# Designing a minibinder against a Palaemonidae glucose-6-phosphate 1-dehydrogenase-like protein

An arginine on one of the target's strands stood out in this site, hydrogen-bonding to the binder's backbone beside a broad hydrophobic surface. The target was a glucose-6-phosphate 1-dehydrogenase-like protein from Palaemonidae, possibly a single domain of it, and the binder was a 63-residue helical minibinder. All structures and outcomes here were computed, and none was checked by experiment.

Target sequence: MGSLTESCAFVIFGASGDLAKRKIYPTLWLLCRDNSIPKDTVFFGYARSDLTKDQVRERCSPFMKVSSEDQDSYEDFWRRNLYLRGSYDKRSDFETLNELINKTVGPGANRLFYLAVLPTVFESVTSNLKGCCMAGEEEGAWTRIVIEKPFGKDSESSDKLSRHVASLFPEEELFRIDHYLGKEMVQNLMLVR

Starting binder: MSRELITRRVREALENPDNQMIAAFILILYSPDGEKANEIYDRYKNGEITLEEAIEEVDKLLQ

Modelled complex:
């Protein structure tokens, strides 16, 4: 049993998507392999798709570089994963997520929410997180919200969305990941086949 | 994980362009202040500070 201060729920919104399978899950695996992630972290995949954890694992498999020496650690990584099917716009689905986090890592665990979803759902996701999924502040737990910086195609709408998210959370809780990661996804989506 | 080890892992990740997401995740998991973490990363990526300056600021941020 890990201490509550070392427990973390790492939630991946958009867990069934390309960013998650190509970048997020492989990065989390490498961090776990190298003991660079907080002890007792549990990963919660959240998306609209009706998948099992094993199906998420299979989707990630081509992008996870696992040597024979790493196989036991790789099995441990997936044992620390759960998957929950849910909407982005229904409060009750977020209440279910909150209950699962409490049951799995306890109400005193830190919470990290990685929004690997299109900006069209950011407002609903962030409003529902603020409404029912924040970590127990009285227990000393932190909440961190991770978003990608806006793509450079439309700086006015990107600025507006960024300000909206900032109105919900203090800046120390907001982590804006470099658009370099987003550029790779945008470039891939724009390539003609 | 100690502050020295975290800082070393961030340095190693930033030295290799293929590992920048690793650096970002370490900062997300261990930094107490997202605004300051974002500022350091942006200044380094934009060439406003050197790698050594970025690591010095990361070390201060992690306390």

Each round mutated the working design, meaning the best binder up to that point.

## Round 1

D33->T changed a loop residue resting on target E172, and K45->E reversed a helix 3 charge paired with target D178. The prediction was that they may render the binder less potent at binding than the starting design. T33 still touched E172 and E45 paired with target K183, but binder L29 and E35 lost packing contacts, a possible cause.

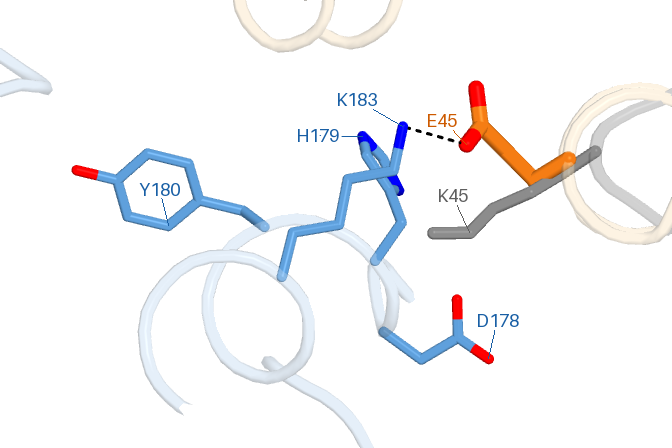
K45->E near target D178 and K183, with the old side chain gray, the new one orange and target residues blue. In every panel, a dashed line is a polar contact in that particular model; the discussion ignores those that don't recur across predictions.

## Round 2

L29->F enlarged a helix 2 residue lying against target F10, I37 and P38, while S31->A altered a loop residue touching target R144 and F175. The computed call: better, and both mutations were carried forward. F29 additionally reached target C8, T41 and L112, and A31 kept the backbone hydrogen bond to R144. The ring plausibly filled the pocket more completely, though neither mutation was tested alone.

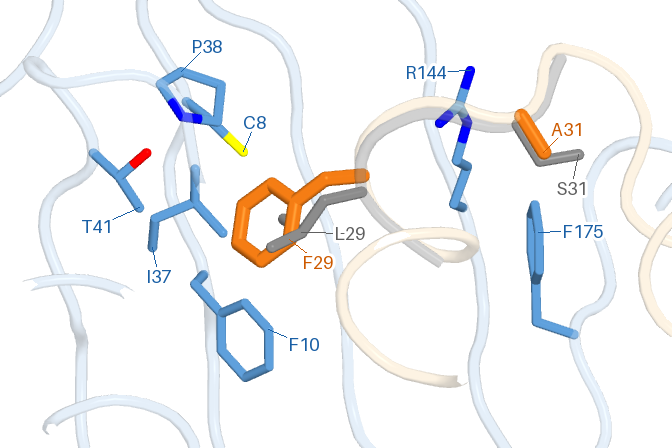
L29->F and S31->A with target C8, F10, T41, R144 and F175.

## Round 3

F25->L removed a helix 2 ring set among target F10, I24, T27, L28, L31, Y114 and I177, and E35->L replaced a helix 3 contact with target E171. The variant probably bound less strongly, by prediction. L25 retained only target F10, L31 and Y114, while L35 lost its backbone hydrogen bond to E171. Either loss could have contributed.

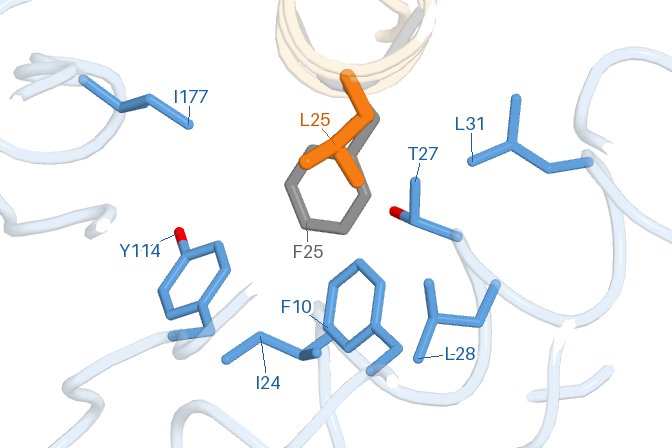
F25->L among target F10, I24, L31 and Y114.

## Round 4

F29->L restored leucine in the pocket around target F10, and D33->R reversed the charge beside target E172. The predicted call: worse. L29 no longer reached target C8 or T41, and R33 touched E172 without forming a salt bridge. Together with round 2, this suggested that the pocket preferred the larger ring.

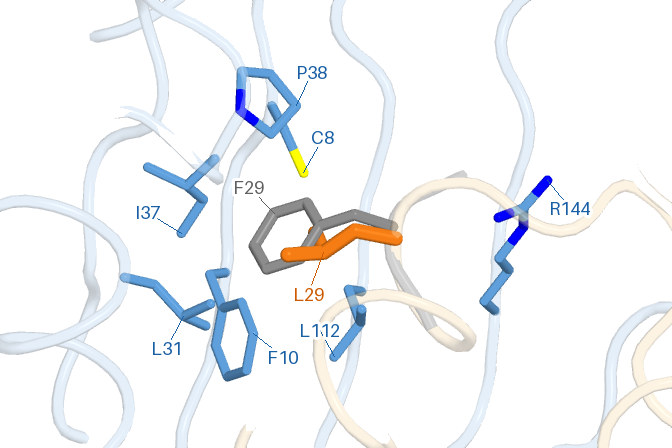
F29->L with target C8, F10, I37 and L112.

## Round 5

I28->Q made a helix 2 contact with target L112, V146, F175 and I177 polar, and F29->S removed the neighbouring ring from target F10. As modelled, they may have left the binder far less potent at binding than the working design. The pose shifted, with Q28 touching target R144 and F175, and S29 only I37 and P38. Lost hydrophobic packing was the likely cause.

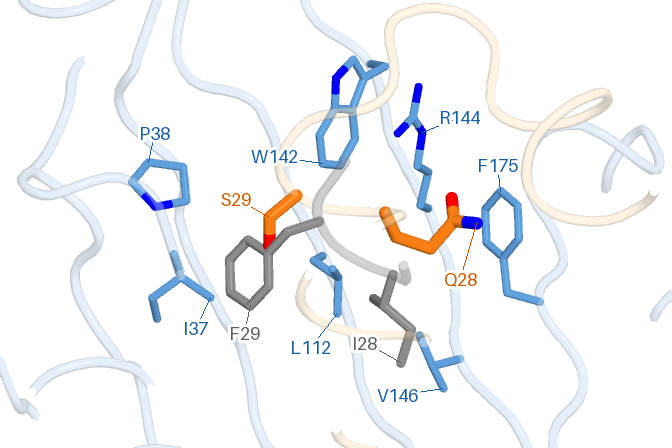
I28->Q and F29->S with target I37, P38, R144 and F175.

## Round 6

F25->L again shrank the ring spanning target F10 to I177, now alongside N38->T, whose helix 3 asparagine hydrogen-bonded to the backbone of target L174 and R176. The computed call: no real difference, so neither was kept. L25 held target T27 this time, and T38 bonded only to R176. Leucine thus seemed tolerable, hinting that E35->L had contributed in round 3.

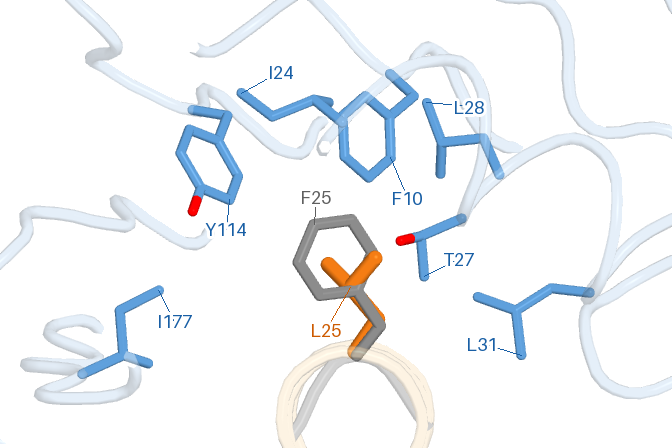
F25->L with target F10, T27, L31 and Y114.

## Round 7

F29->Y added a hydroxyl in the pocket by target F10 and T41, and Y30->R replaced a ring lying on target I37 and P38. This variant was predicted to bind much less strongly. Y29 gained a hydrogen bond to T41 and R30 a salt bridge to target E6, so the contacts did not explain the drop. Burying a hydroxyl or losing the Y30 ring may have been costly.

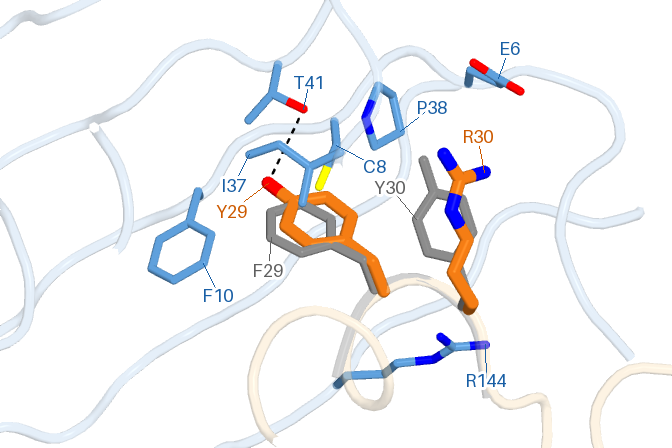
F29->Y and Y30->R with target E6, F10, P38 and T41.

## Round 8

I26->L reshaped a helix 2 contact with target L31 and S36, and N38->T revisited the asparagine bonded to target L174 and R176. The modelling indicated that they may render the binder more potent at binding, and both joined the working design. L26 touched target L31, and T38 kept the R176 bond. Nearby, binder F29 traded target C8 for L28, and binder Y30 regained a hydrogen bond to target S36. Helix 2 may have settled better, but neither mutation could be credited alone.

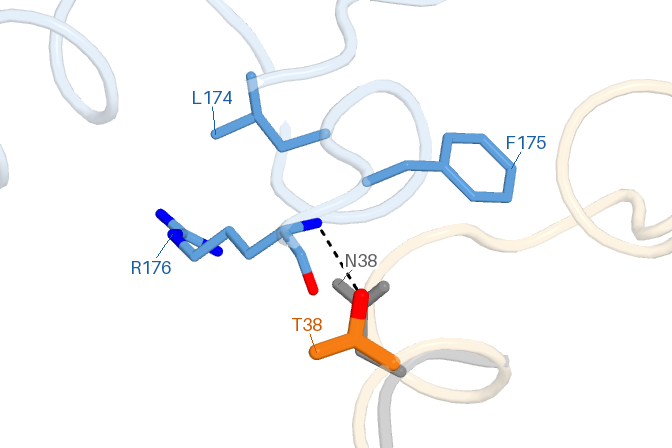
N38->T beside target L174, F175 and R176.

## Round 9

R9->M removed helix 1's hydrogen bonds to target D34 and S36, and F25->E put a charge among target F10, I24 and Y114. The predicted call: far worse. The binder shifted, bringing M9 onto target P150 and leaving E25 grazing target K23. Both the lost bonds and the cost of burying a carboxylate could have displaced it.

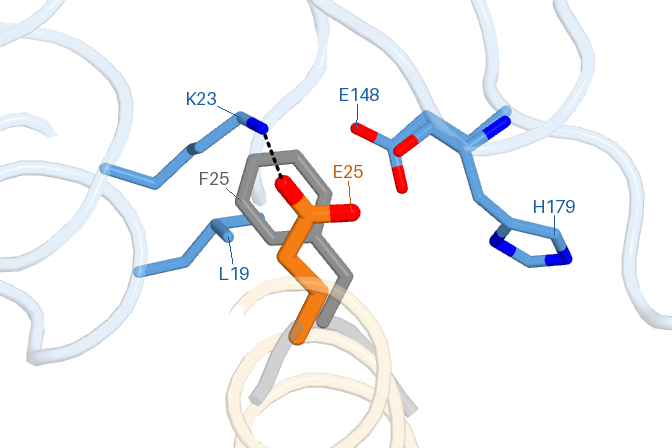
F25->E near target L19, K23, E148 and H179, with the old binder laid onto the new pose.

## Round 10

F25->Y extended the ring facing target F10 and Y114, and I28->L moved a branch against target L112, V146, F175 and I177. By prediction the variant probably bound about as strongly, and it was not kept. Y25 left target F10, I24 and Y114 but reached I177 and hydrogen-bonded to H179, while binder L28 lost L112. Gains and losses apparently balanced.

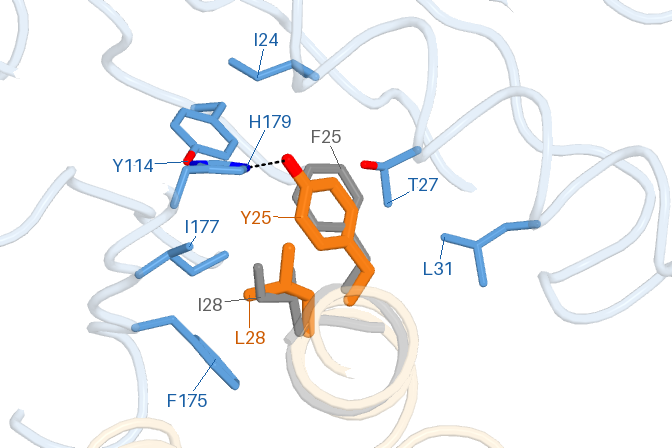
F25->Y and I28->L with target Y114, F175, I177 and H179.

## Round 11

A24->L enlarged a residue just brushing target I177, and L26->E charged the contact with target L31. As computed, they may have made the binder much less potent at binding than the working design. L24 now leaned on I177 and E26 stayed on L31, so the contacts explained little. An acid against leucine, or crowding at position 24, may have been responsible.

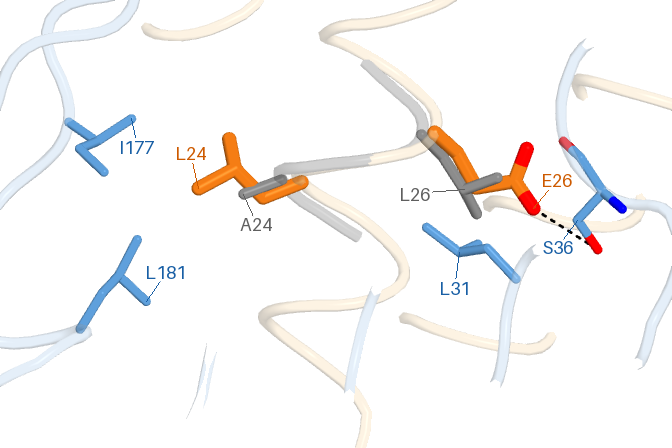
A24->L and L26->E with target L31, S36, I177 and L181.

## Round 12

D18->E lengthened a loop residue with no lasting target contact, and F25->Y again modified the ring by target F10 and Y114. The computed call: about the same, leaving the working design unchanged. E18 found no steady partner, and Y25 again turned to target H179. That hydrogen bond seemed to offset the lost packing.

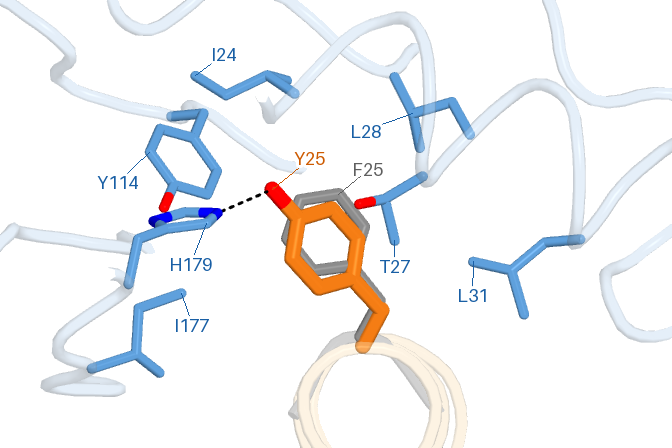
F25->Y with target T27, Y114, I177 and H179.

## Round 13

R9->E reversed the charge bonded to target D34 and S36, and G34->A added a methyl where helix 3 made a backbone hydrogen bond with target E172. The variant was expected to bind far less strongly. It adopted another pose, with E9 skimming target F175 and R176, and A34 skimming target L30. Repulsion from target D34 or crowding near E172 could have disfavoured the original fit.

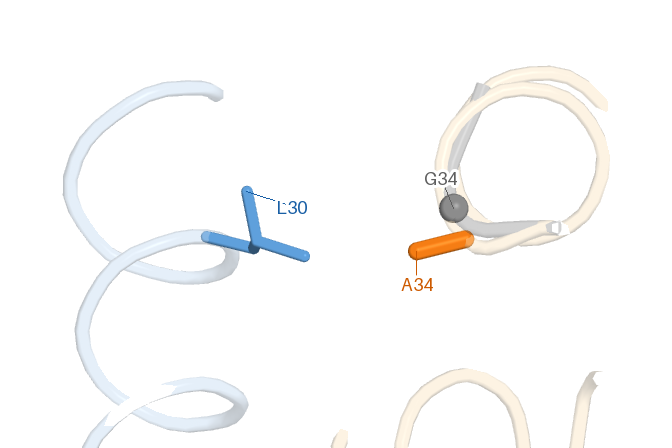
G34->A near target L30, with the old binder laid onto the new pose.

## Round 14

I28->L and F29->L altered adjacent residues covering target V146, F175 and I177 and the F10 pocket, respectively. The prediction was that they may render the binder less potent at binding. Binder L28 lost I177, and L29 kept side-chain contact with only target F10 and I37. Since I28->L was tolerated in round 10, an underfilled pocket at 29 seemed the likelier cause.

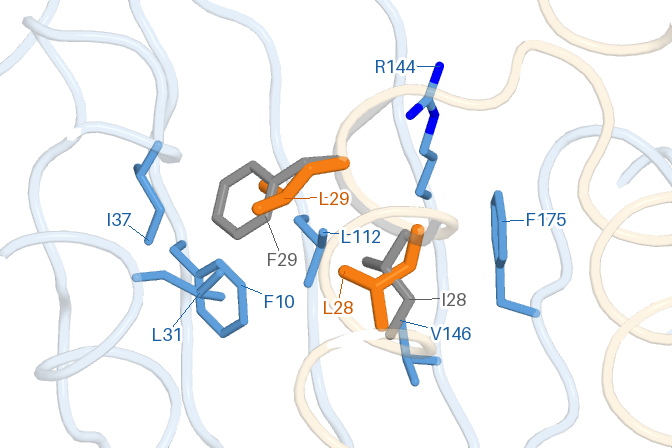
I28->L and F29->L with target F10, I37, L112 and V146.

## Round 15

R9->Q neutralized the partner of target D34 and S36, and L26->H put a polar ring where leucine met target L31. The predicted call: far worse. Q9 held S36 but lost the D34 backbone, and H26 hardly reached L31. Both losses probably loosened the hold on this edge of the site.

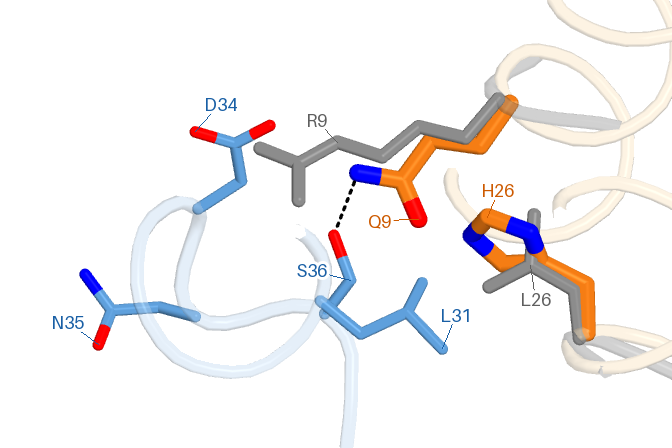
R9->Q and L26->H with target L31, D34 and S36.

## Round 16

G34->R added bulk at the backbone contact with target E172, and Y41->K replaced a helix 3 ring grazing target L181. The variant probably bound much less strongly, as modelled. R34 lost the E172 bond and lay against target R144 and F175, while K41 only brushed target D178. Repulsion between the arginines was a plausible penalty.

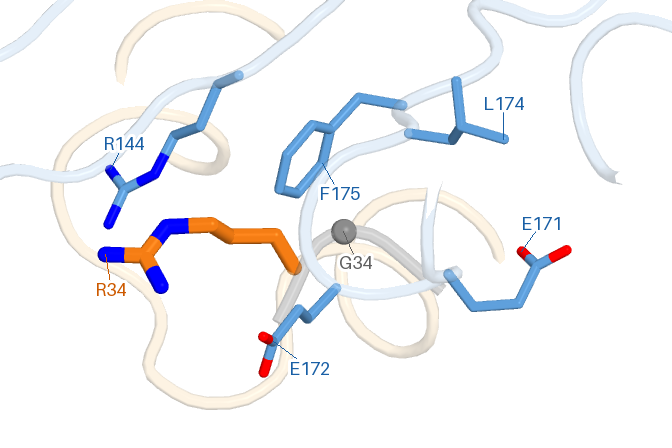
G34->R with target R144, E172 and F175.

## Round 17

R9->N shortened the residue reaching target D34 and S36, and M21->L changed a helix 2 contact with target K23. By prediction, they may have left the binder far less potent at binding. It docked differently, with N9 bonded to the backbone of target R176, and L21 against target C8, I37 and L112. Arginine's reach may have helped set the pose, although it was never replaced alone.

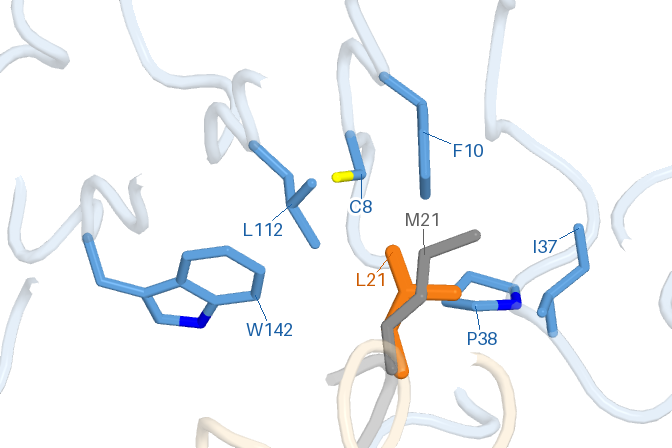
M21->L near target C8, I37 and L112, with the old binder laid onto the new pose.

## Round 18

L26->A trimmed the contact with target L31, and F29->H made the ring by target F10, I37 and L112 smaller and polar. The computed call: far worse. No reliable pose emerged, so new contacts could not be assigned. Weakening neighbouring hydrophobic contacts together was a likely reason.

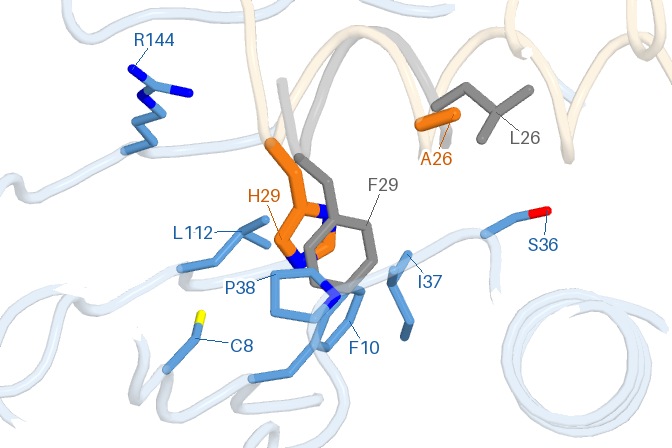
L26->A and F29->H with target F10, S36, I37 and L112.

## The final design

The best design came from round 8 and carried I26->L, L29->F, S31->A and N38->T. It ranked above the start, with a confidently predicted interface.

Final binder: MSRELITRRVREALENPDNQMIAAFLLIFYAPDGEKATEIYDRYKNGEITLEEAIEEVDKLLQ

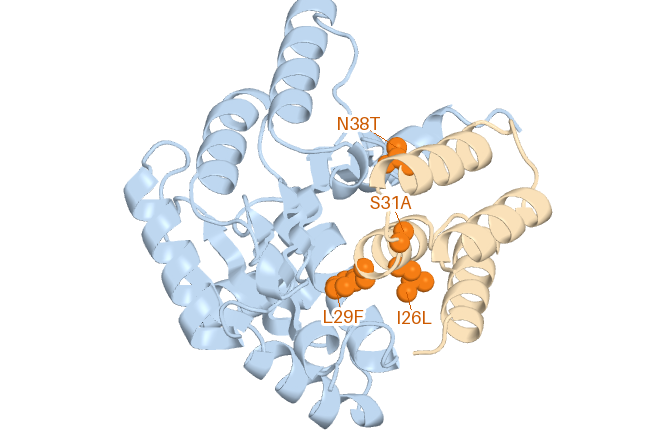
The final complex, with the target pale blue, the binder pale orange and side chains differing from the start as orange spheres.

## What the target wanted

The predictions favored a hydrophobic face on binder helix 2. Phenylalanine suited position 29, in the pocket lined by target F10, I37 and L112; variants with leucine, serine, histidine or tyrosine there all fared worse. Position 25 accepted phenylalanine, tyrosine and, in one pairing, leucine. Position 28 suited isoleucine or possibly leucine, and 26 did best as leucine against target L31.

Around that core, the predictions favored binder R9 reaching target D34 and S36, Y30 lying on target P38, and G34 allowing a close backbone approach to target E172. Binder backbone at 28, 29 and 31 engaged target R144, and either threonine or asparagine at 38 bonded to target R176.

Because mutations came in pairs, individual blame remained an inference. The predictions nevertheless argued against acids at 25 or 26, polar replacements at 26, 28 or 29, any loss of R9, and added bulk at 34.